Side-chain swaps in an antibody Fv against a Micromonospora DUF3349 domain-containing protein

Target, the DUF3349 domain-containing protein: MLPSHLIRELETLRRAYPDGVPGEDYLPLLVVLWPDFSDRNLAAVVAELTQGHPVDVNHDATAAVAGRRRPPASDVERVRERLASAGYVVDDGETHE

Starting Fv: VH: QVQLVQSGAEVKKPGASVKVSCKASGYDDDDSKTHWVRQAPGQGLEWMGYIKLPYTLIKYNEKFRGKATMTSDTSASTAYMELSSLRSDDTAVYYCARDDWLRYDFGYWGQGTTVTVSS VL: DIVMTQSPSTLSASVGDRVTITCKASQDIYTDLAWYQQKPGKAPKLLISDADTLQSGVPSRFSGSGSGTEFTLTISSLQPDDFATYFCQQAYKRQRTFGQGTKLEIK

A model of the two together, with the target as the first chain:
Amino acid sequence: MLPSHLIRELETLRRAYPDGVPGEDYLPLLVVLWPDFSDRNLAAVVAELTQGHPVDVNHDATAAVAGRRRPPASDVERVRERLASAGYVVDDGETHE
Amino acid sequence: QVQLVQSGAEVKKPGASVKVSCKASGYDDDDSKTHWVRQAPGQGLEWMGYIKLPYTLIKYNEKFRGKATMTSDTSASTAYMELSSLRSDDTAVYYCARDDWLRYDFGYWGQGTTVTVSS
Amino acid sequence: DIVMTQSPSTLSASVGDRVTITCKASQDIYTDLAWYQQKPGKAPKLLISDADTLQSGVPSRFSGSGSGTEFTLTISSLQPDDFATYFCQQAYKRQRTFGQGTKLEIK
């Protein structure tokens, strides 16, 4: 069941990934979305998108952003462009570097 | 249940720096965040940023980037916030507060540390 | 940043009055809103999370409502202990923002 308070966000993400999120895009996706959501909301929307568990998503996002599992900058930018092409508007948050 | 105990009041001259501590005791969840909140005299609450432990992930309010430096000592369960190049308008009470990743509210607060900057 | 605007800035009331404080967000934050009470010289105290969820130990005369961009805190019958400053806070985003506060004073 889609959380009602995140429906617009999830619909946009599903437009970007109509066939699901490829494995190589998962951590870059978390990095791109991280500034736009609280920990709770990021975990909820991505867990719904990937049919995963919010606890696992929160752990993965922290690891990706904190640098232990940080994906290449080129992958992050590729996913950022994919989301933008689907109509996702990235709000101001953390630096893009 | 978490208790947050902050370091004592400080009086500083312009141009100095100050380091405020926030020690956590009691039960503490993984992936918890320690937030810092400023309150100037007679003013409202202003969020400065957080440090997430134990992984040391920091988010600054951009207004305070360069002015505030957040660090931690995980072995001592203590977060620190250092203010540099103090000016009189840095005079405020500085609070630490705690959330966890599932909650966005600040359920636990330190008692506050008064920093006074005067010539 | 999401701007949180409280009204009124100051409210004078008597014991027994029903009071309402409003908080407006500059964008949709769904129900990701908390209310805090602060007395002079003390740290803020969490009253309400998720717009309407009363925290343990908070008197039932306090209630919260709203979603989206408009939220209210209501005290149904004001008591002497309730004279304080009240803040709303959004946490829809990582960057938290507080309303400017509402000072509730004895009339």

Binder residues are marked HC (heavy chain) or LC (light chain), and unmarked residues belong to the target. Numbering is sequential along each chain, without an antibody numbering scheme. All structures and outcomes are computed predictions, and none is measured.

The site is mostly helical. The LC meets H5, R8 and E9 near the target's N terminus, the HC covers much of the stretch from P54 to R68, and both reach the segment from W34 to N41. Each variant is compared with the parent sequence, meaning the best design so far.

Problem: Does HC D31H, in CDR-H1, damage the interface?

Solution: No, it is predicted to benefit binding. The aspartate only grazes N58, whereas histidine rests against H59 and hydrogen-bonds to it. A ring that offers both packing and a polar partner probably makes better use of this position. HC D31H joins the parent sequence.

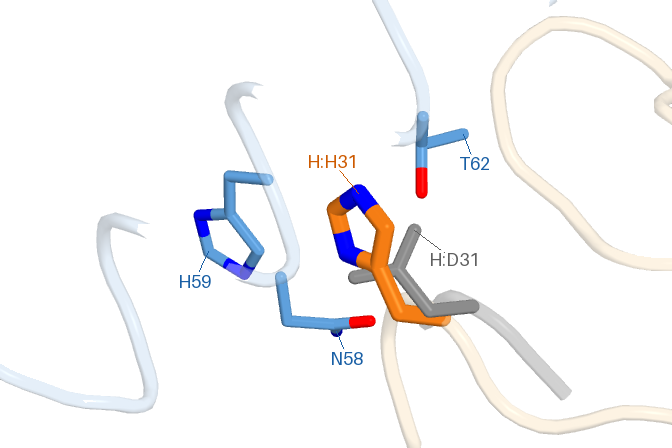
HC D31H, with the old side chain in gray, the new one in orange, and target N58, H59 and T62 in blue. The close-ups each come from a single predicted structure, whose polar contacts are dashed; the text counts only contacts that most of the models share.

Problem: What is the expected binding outcome of HC W101L, in CDR-H3?

Solution: Greatly diminished binding is expected. Tryptophan spreads across D39, A43, P54, V55 and N58, while leucine hardly reaches N58. Hydrophobicity alone appears insufficient for a surface this broad. The parent sequence keeps tryptophan.

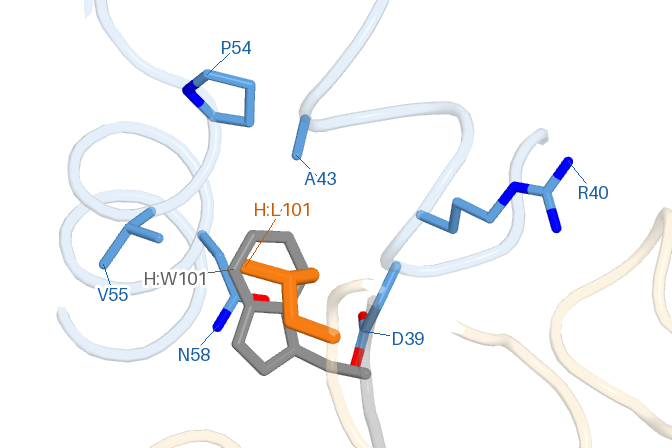
HC W101L beside target D39, R40, A43, P54, V55 and N58.

Problem: What is the net effect on binding of HC Y104D, in CDR-H3?

Solution: A predicted net gain. Tyrosine lies against R40, and aspartate keeps that contact while adding a hydrogen bond to S38. The new bond, along with a negative charge near R40, plausibly explains the gain. HC Y104D is carried forward.

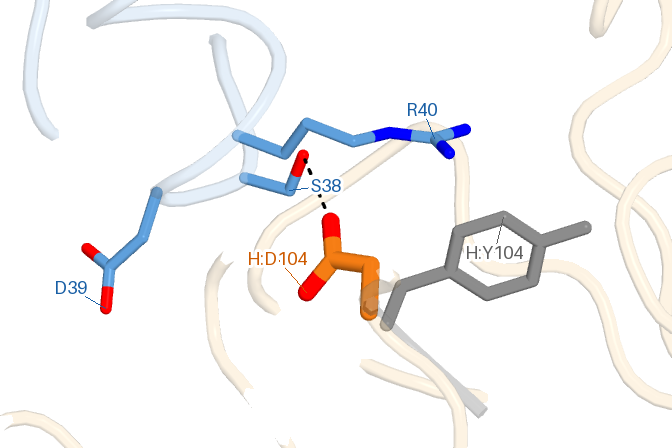
HC Y104D beside target S38, D39 and R40.

Problem: Does HC L57E, in CDR-H2, harm the interface?

Solution: Yes, predicted binding suffers. Leucine sits against W34 and V65. Glutamate touches W34 and A66 and hydrogen-bonds to W34, but leaves V65. The bond probably cannot repay the cost of placing a charge on this nonpolar patch, and leucine stays.

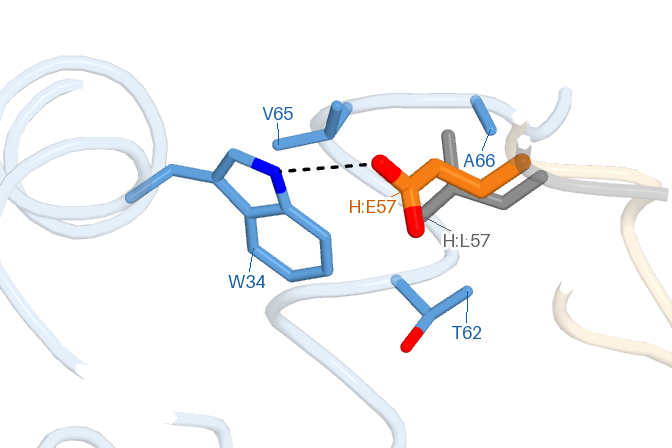
HC L57E beside target W34, T62, V65 and A66.

Problem: What outcome is expected from LC D28K, in CDR-L1?

Solution: Diminished binding is predicted. Aspartate forms a salt bridge with R8, while lysine finds no lasting target contact. Reversing the charge likely turns attraction to R8 into repulsion. The swap is set aside.

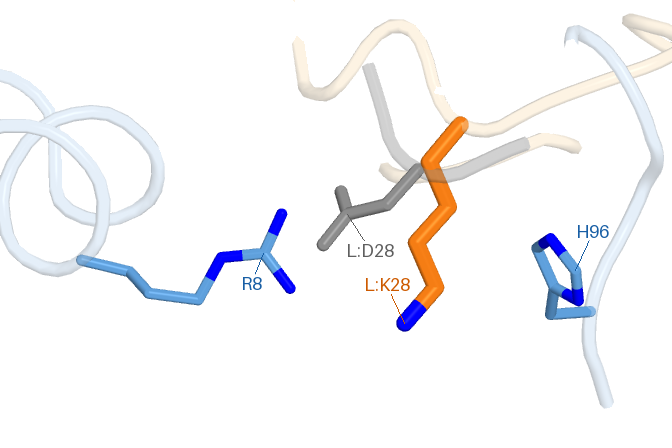
LC D28K with target R8 and H96.

Problem: What is the net effect when the parent sequence takes LC D28P instead?

Solution: A net loss in modelled binding. Proline also gives up the packing and salt bridge with R8. Since it is neutral, losing the acid may be enough to explain both results, although proline could also constrain the loop. Aspartate stays.

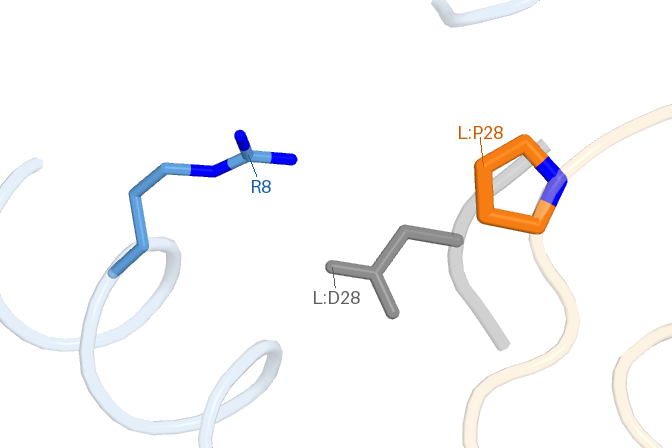
LC D28P with target R8.

Problem: Does LC Y30H, in CDR-L1, damage the interface?

Solution: Yes, binding is predicted to suffer. Tyrosine lies along S4, H5, L6, R8 and E9, hydrogen-bonding to the last two. Histidine retains only H5, and the neighboring salt bridge from LC D28 to R8 disappears. The smaller ring probably lacks the reach, and it is not kept.

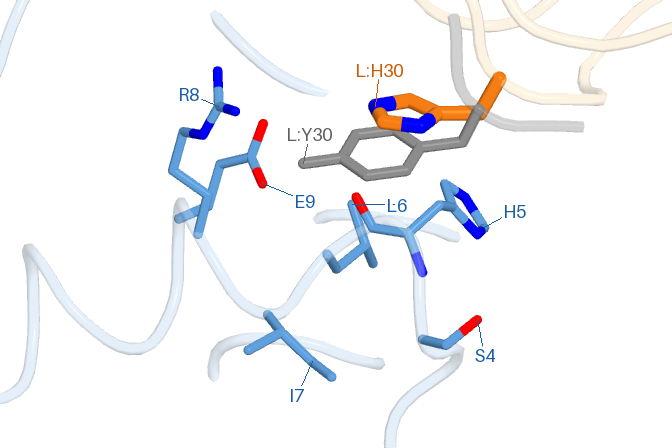
LC Y30H beside target S4 through E9.

Problem: What is the expected binding outcome of LC Y30W?

Solution: Weaker binding is expected. Although larger than tyrosine, tryptophan also retains only H5, and the LC D28 salt bridge is again lost. This suggests that tyrosine's shape and hydroxyl matter more than aromatic bulk. The parent sequence stands.

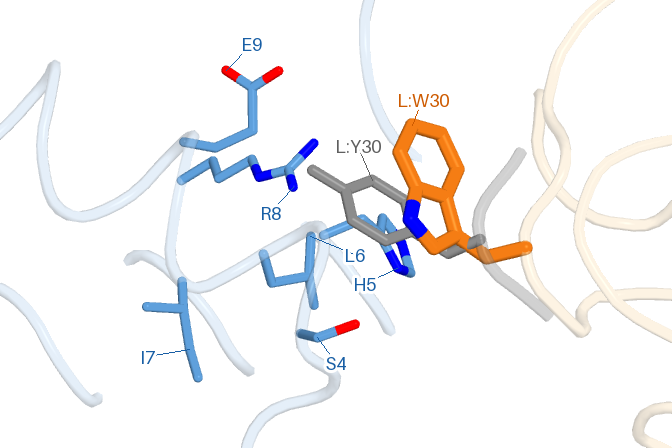
LC Y30W beside target S4 through E9.

Problem: What is the net effect on binding of LC Y30N?

Solution: A predicted net loss. Asparagine touches P3 but makes none of tyrosine's contacts, and LC D28 again loses its bridge to R8. The amide can form hydrogen bonds, but seems too short to reach R8 and E9. Tyrosine stays.

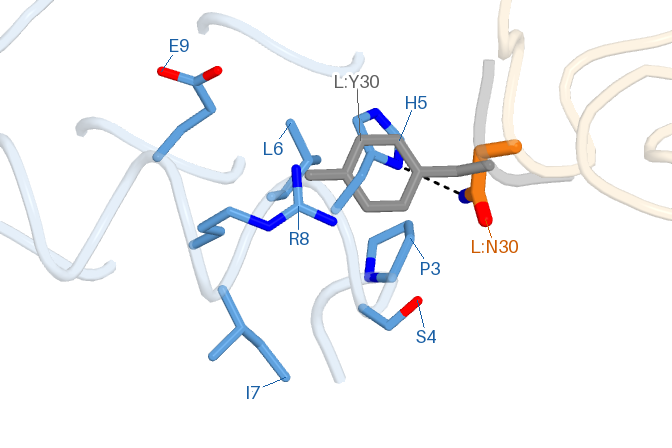
LC Y30N beside target P3 through E9.

Problem: Does HC K59R, in CDR-H2, harm the interface?

Solution: Yes, computed binding suffers. In the current parent sequence, lysine simply rests on W34. Arginine does so too and forms a salt bridge with E94, but LC Y30 loses L6 and LC D32 loses H5. The local contacts do not explain the decline, though these distant losses may contribute. Lysine stays.

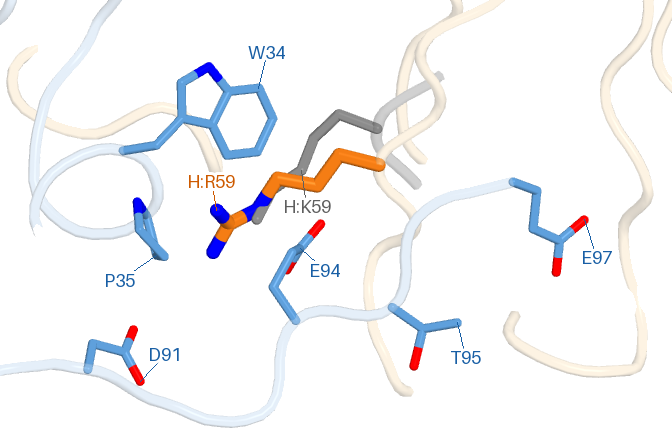
HC K59R with target residues including W34, P35 and E94.

Problem: What outcome is expected from HC L57I, in CDR-H2?

Solution: Predicted binding is about unchanged. Isoleucine keeps leucine's contacts with W34 and V65 and adds T62 and A66. Meanwhile, HC K52 loses its hydrogen bonds to N58 and T62, and LC D28 loses its salt bridge. The patch seems to accept either nonpolar side chain, with gains and losses perhaps cancelling. The parent sequence retains leucine.

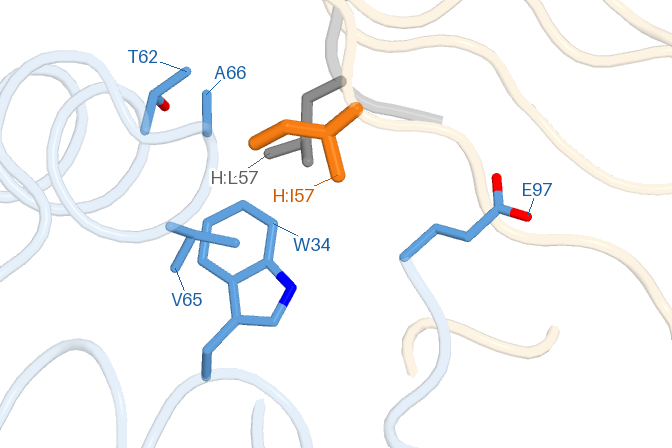
HC L57I with target residues including W34, T62, V65 and A66.

Problem: What is the net effect on binding of LC R94M, in CDR-L3?

Solution: Essentially no net effect is predicted. Arginine forms a salt bridge with D39, hydrogen-bonds to the backbone of W34 and F37, and lies against W34 and S38. Methionine keeps the W34 packing and has a backbone-to-backbone hydrogen bond with F37. The salt bridge may be dispensable because HC K33 and HC K52 also pair with D39. The swap is not carried forward.

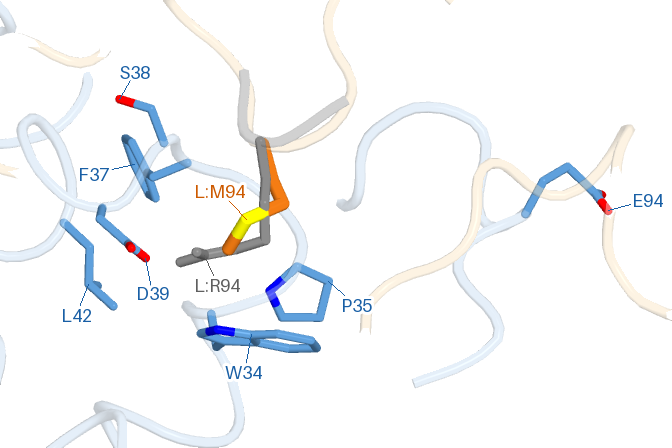
LC R94M with target residues including W34, F37, S38 and D39.

Problem: Does LC Q95N, in CDR-L3, damage the interface?

Solution: No, binding is predicted to hold. Neither amide makes a consistent target contact, which probably explains why shortening the side chain matters little, even though LC Y30 loses its S4 contact and a hydrogen bond to R8. Glutamine stays.

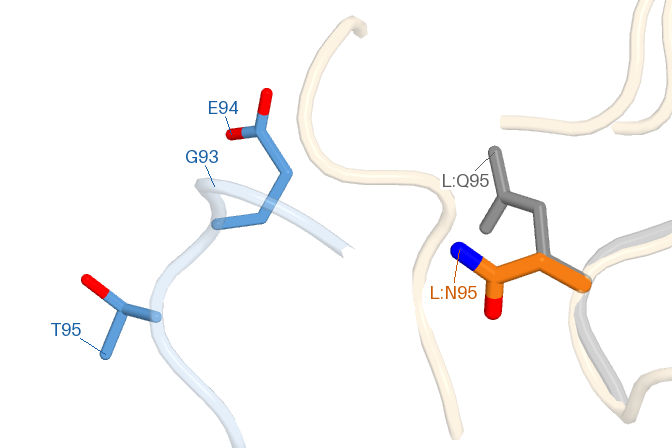
LC Q95N with target G93, E94 and T95.

Problem: What is the expected binding outcome of LC Y30L, in CDR-L1?

Solution: Diminished binding is expected. Leucine touches only P3 and H5, its side chain cannot hydrogen-bond to R8 or E9, and the LC D28 salt bridge is lost. Nonpolar packing alone appears unable to replace tyrosine's ring and hydroxyl, so the variant is set aside.

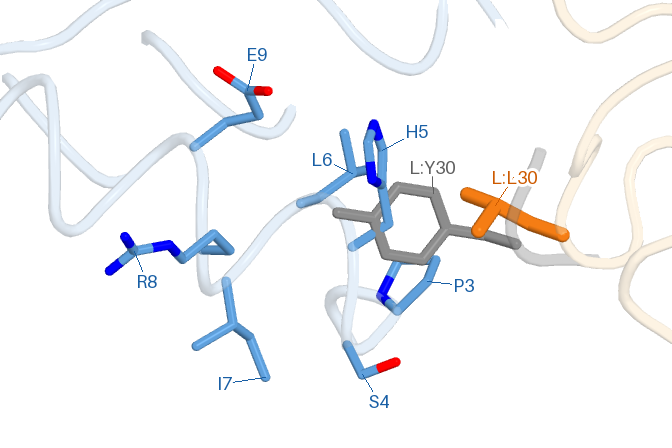
LC Y30L beside target P3 through E9.

Problem: What is the net effect when the parent sequence takes HC Y55E, in CDR-H2?

Solution: A net gain in predicted binding. Tyrosine leans on T62, A63, A66 and R68. Glutamate keeps T62 and forms a salt bridge with R68. Pairing with that positive charge apparently outweighs the lost packing, and HC Y55E is kept.

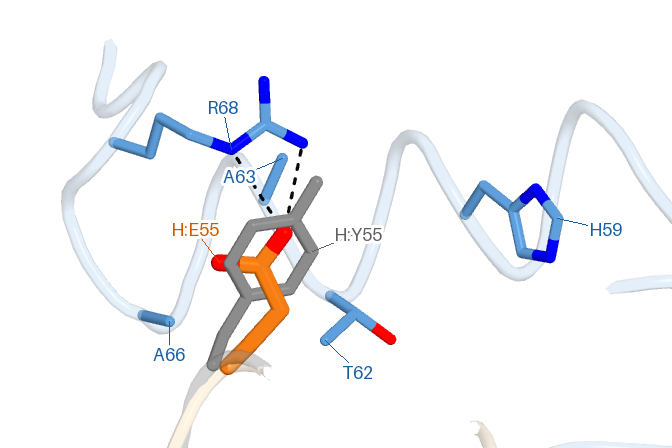
HC Y55E beside target H59, T62, A63, A66 and R68.

The best design overall carries HC D31H, HC Y55E and HC Y104D, with the LC unchanged. Its predicted binding is far better than that of the starting Fv, and its interface is modelled with confidence.

Final Fv: VH: QVQLVQSGAEVKKPGASVKVSCKASGYDDDHSKTHWVRQAPGQGLEWMGYIKLPETLIKYNEKFRGKATMTSDTSASTAYMELSSLRSDDTAVYYCARDDWLRDDFGYWGQGTTVTVSS VL: DIVMTQSPSTLSASVGDRVTITCKASQDIYTDLAWYQQKPGKAPKLLISDADTLQSGVPSRFSGSGSGTEFTLTISSLQPDDFATYFCQQAYKRQRTFGQGTKLEIK

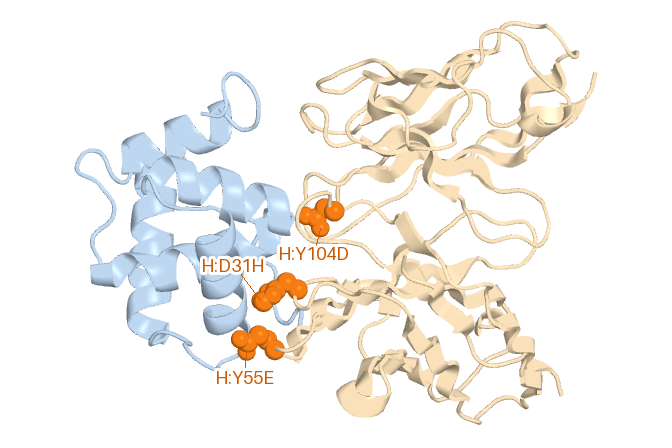
The final complex, with the target in pale blue, the binder in pale orange, and the side chains from HC D31H, HC Y55E and HC Y104D as orange spheres.

Against this target, the predictions favor two aromatic anchors: a broad tryptophan at HC 101 spanning D39, A43, P54, V55 and N58, and a tyrosine at LC 30 that combines packing with hydrogen bonds around R8 and E9. They favor acids near the target's arginines, with LC D28 at R8, HC E55 at R68, and HC D104 at R40 and S38, despite its closeness to the acidic D39. Histidine at HC 31 suits H59, and leucine or isoleucine at HC 57 suits W34 and V65. Salt bridges from HC K33 and HC K52 to D39, and from LC D32 and LC D50 to R40, remain in the final model, though no variant tests them.

LC 94 tolerates methionine and LC 95 tolerates asparagine, without predicted gain. The predictions argue most strongly against shrinking HC W101 to leucine. They also disfavor replacing LC Y30, removing the acid at LC 28, putting glutamate on the nonpolar patch at HC 57, and exchanging HC K59 for arginine, even with the salt bridge it adds.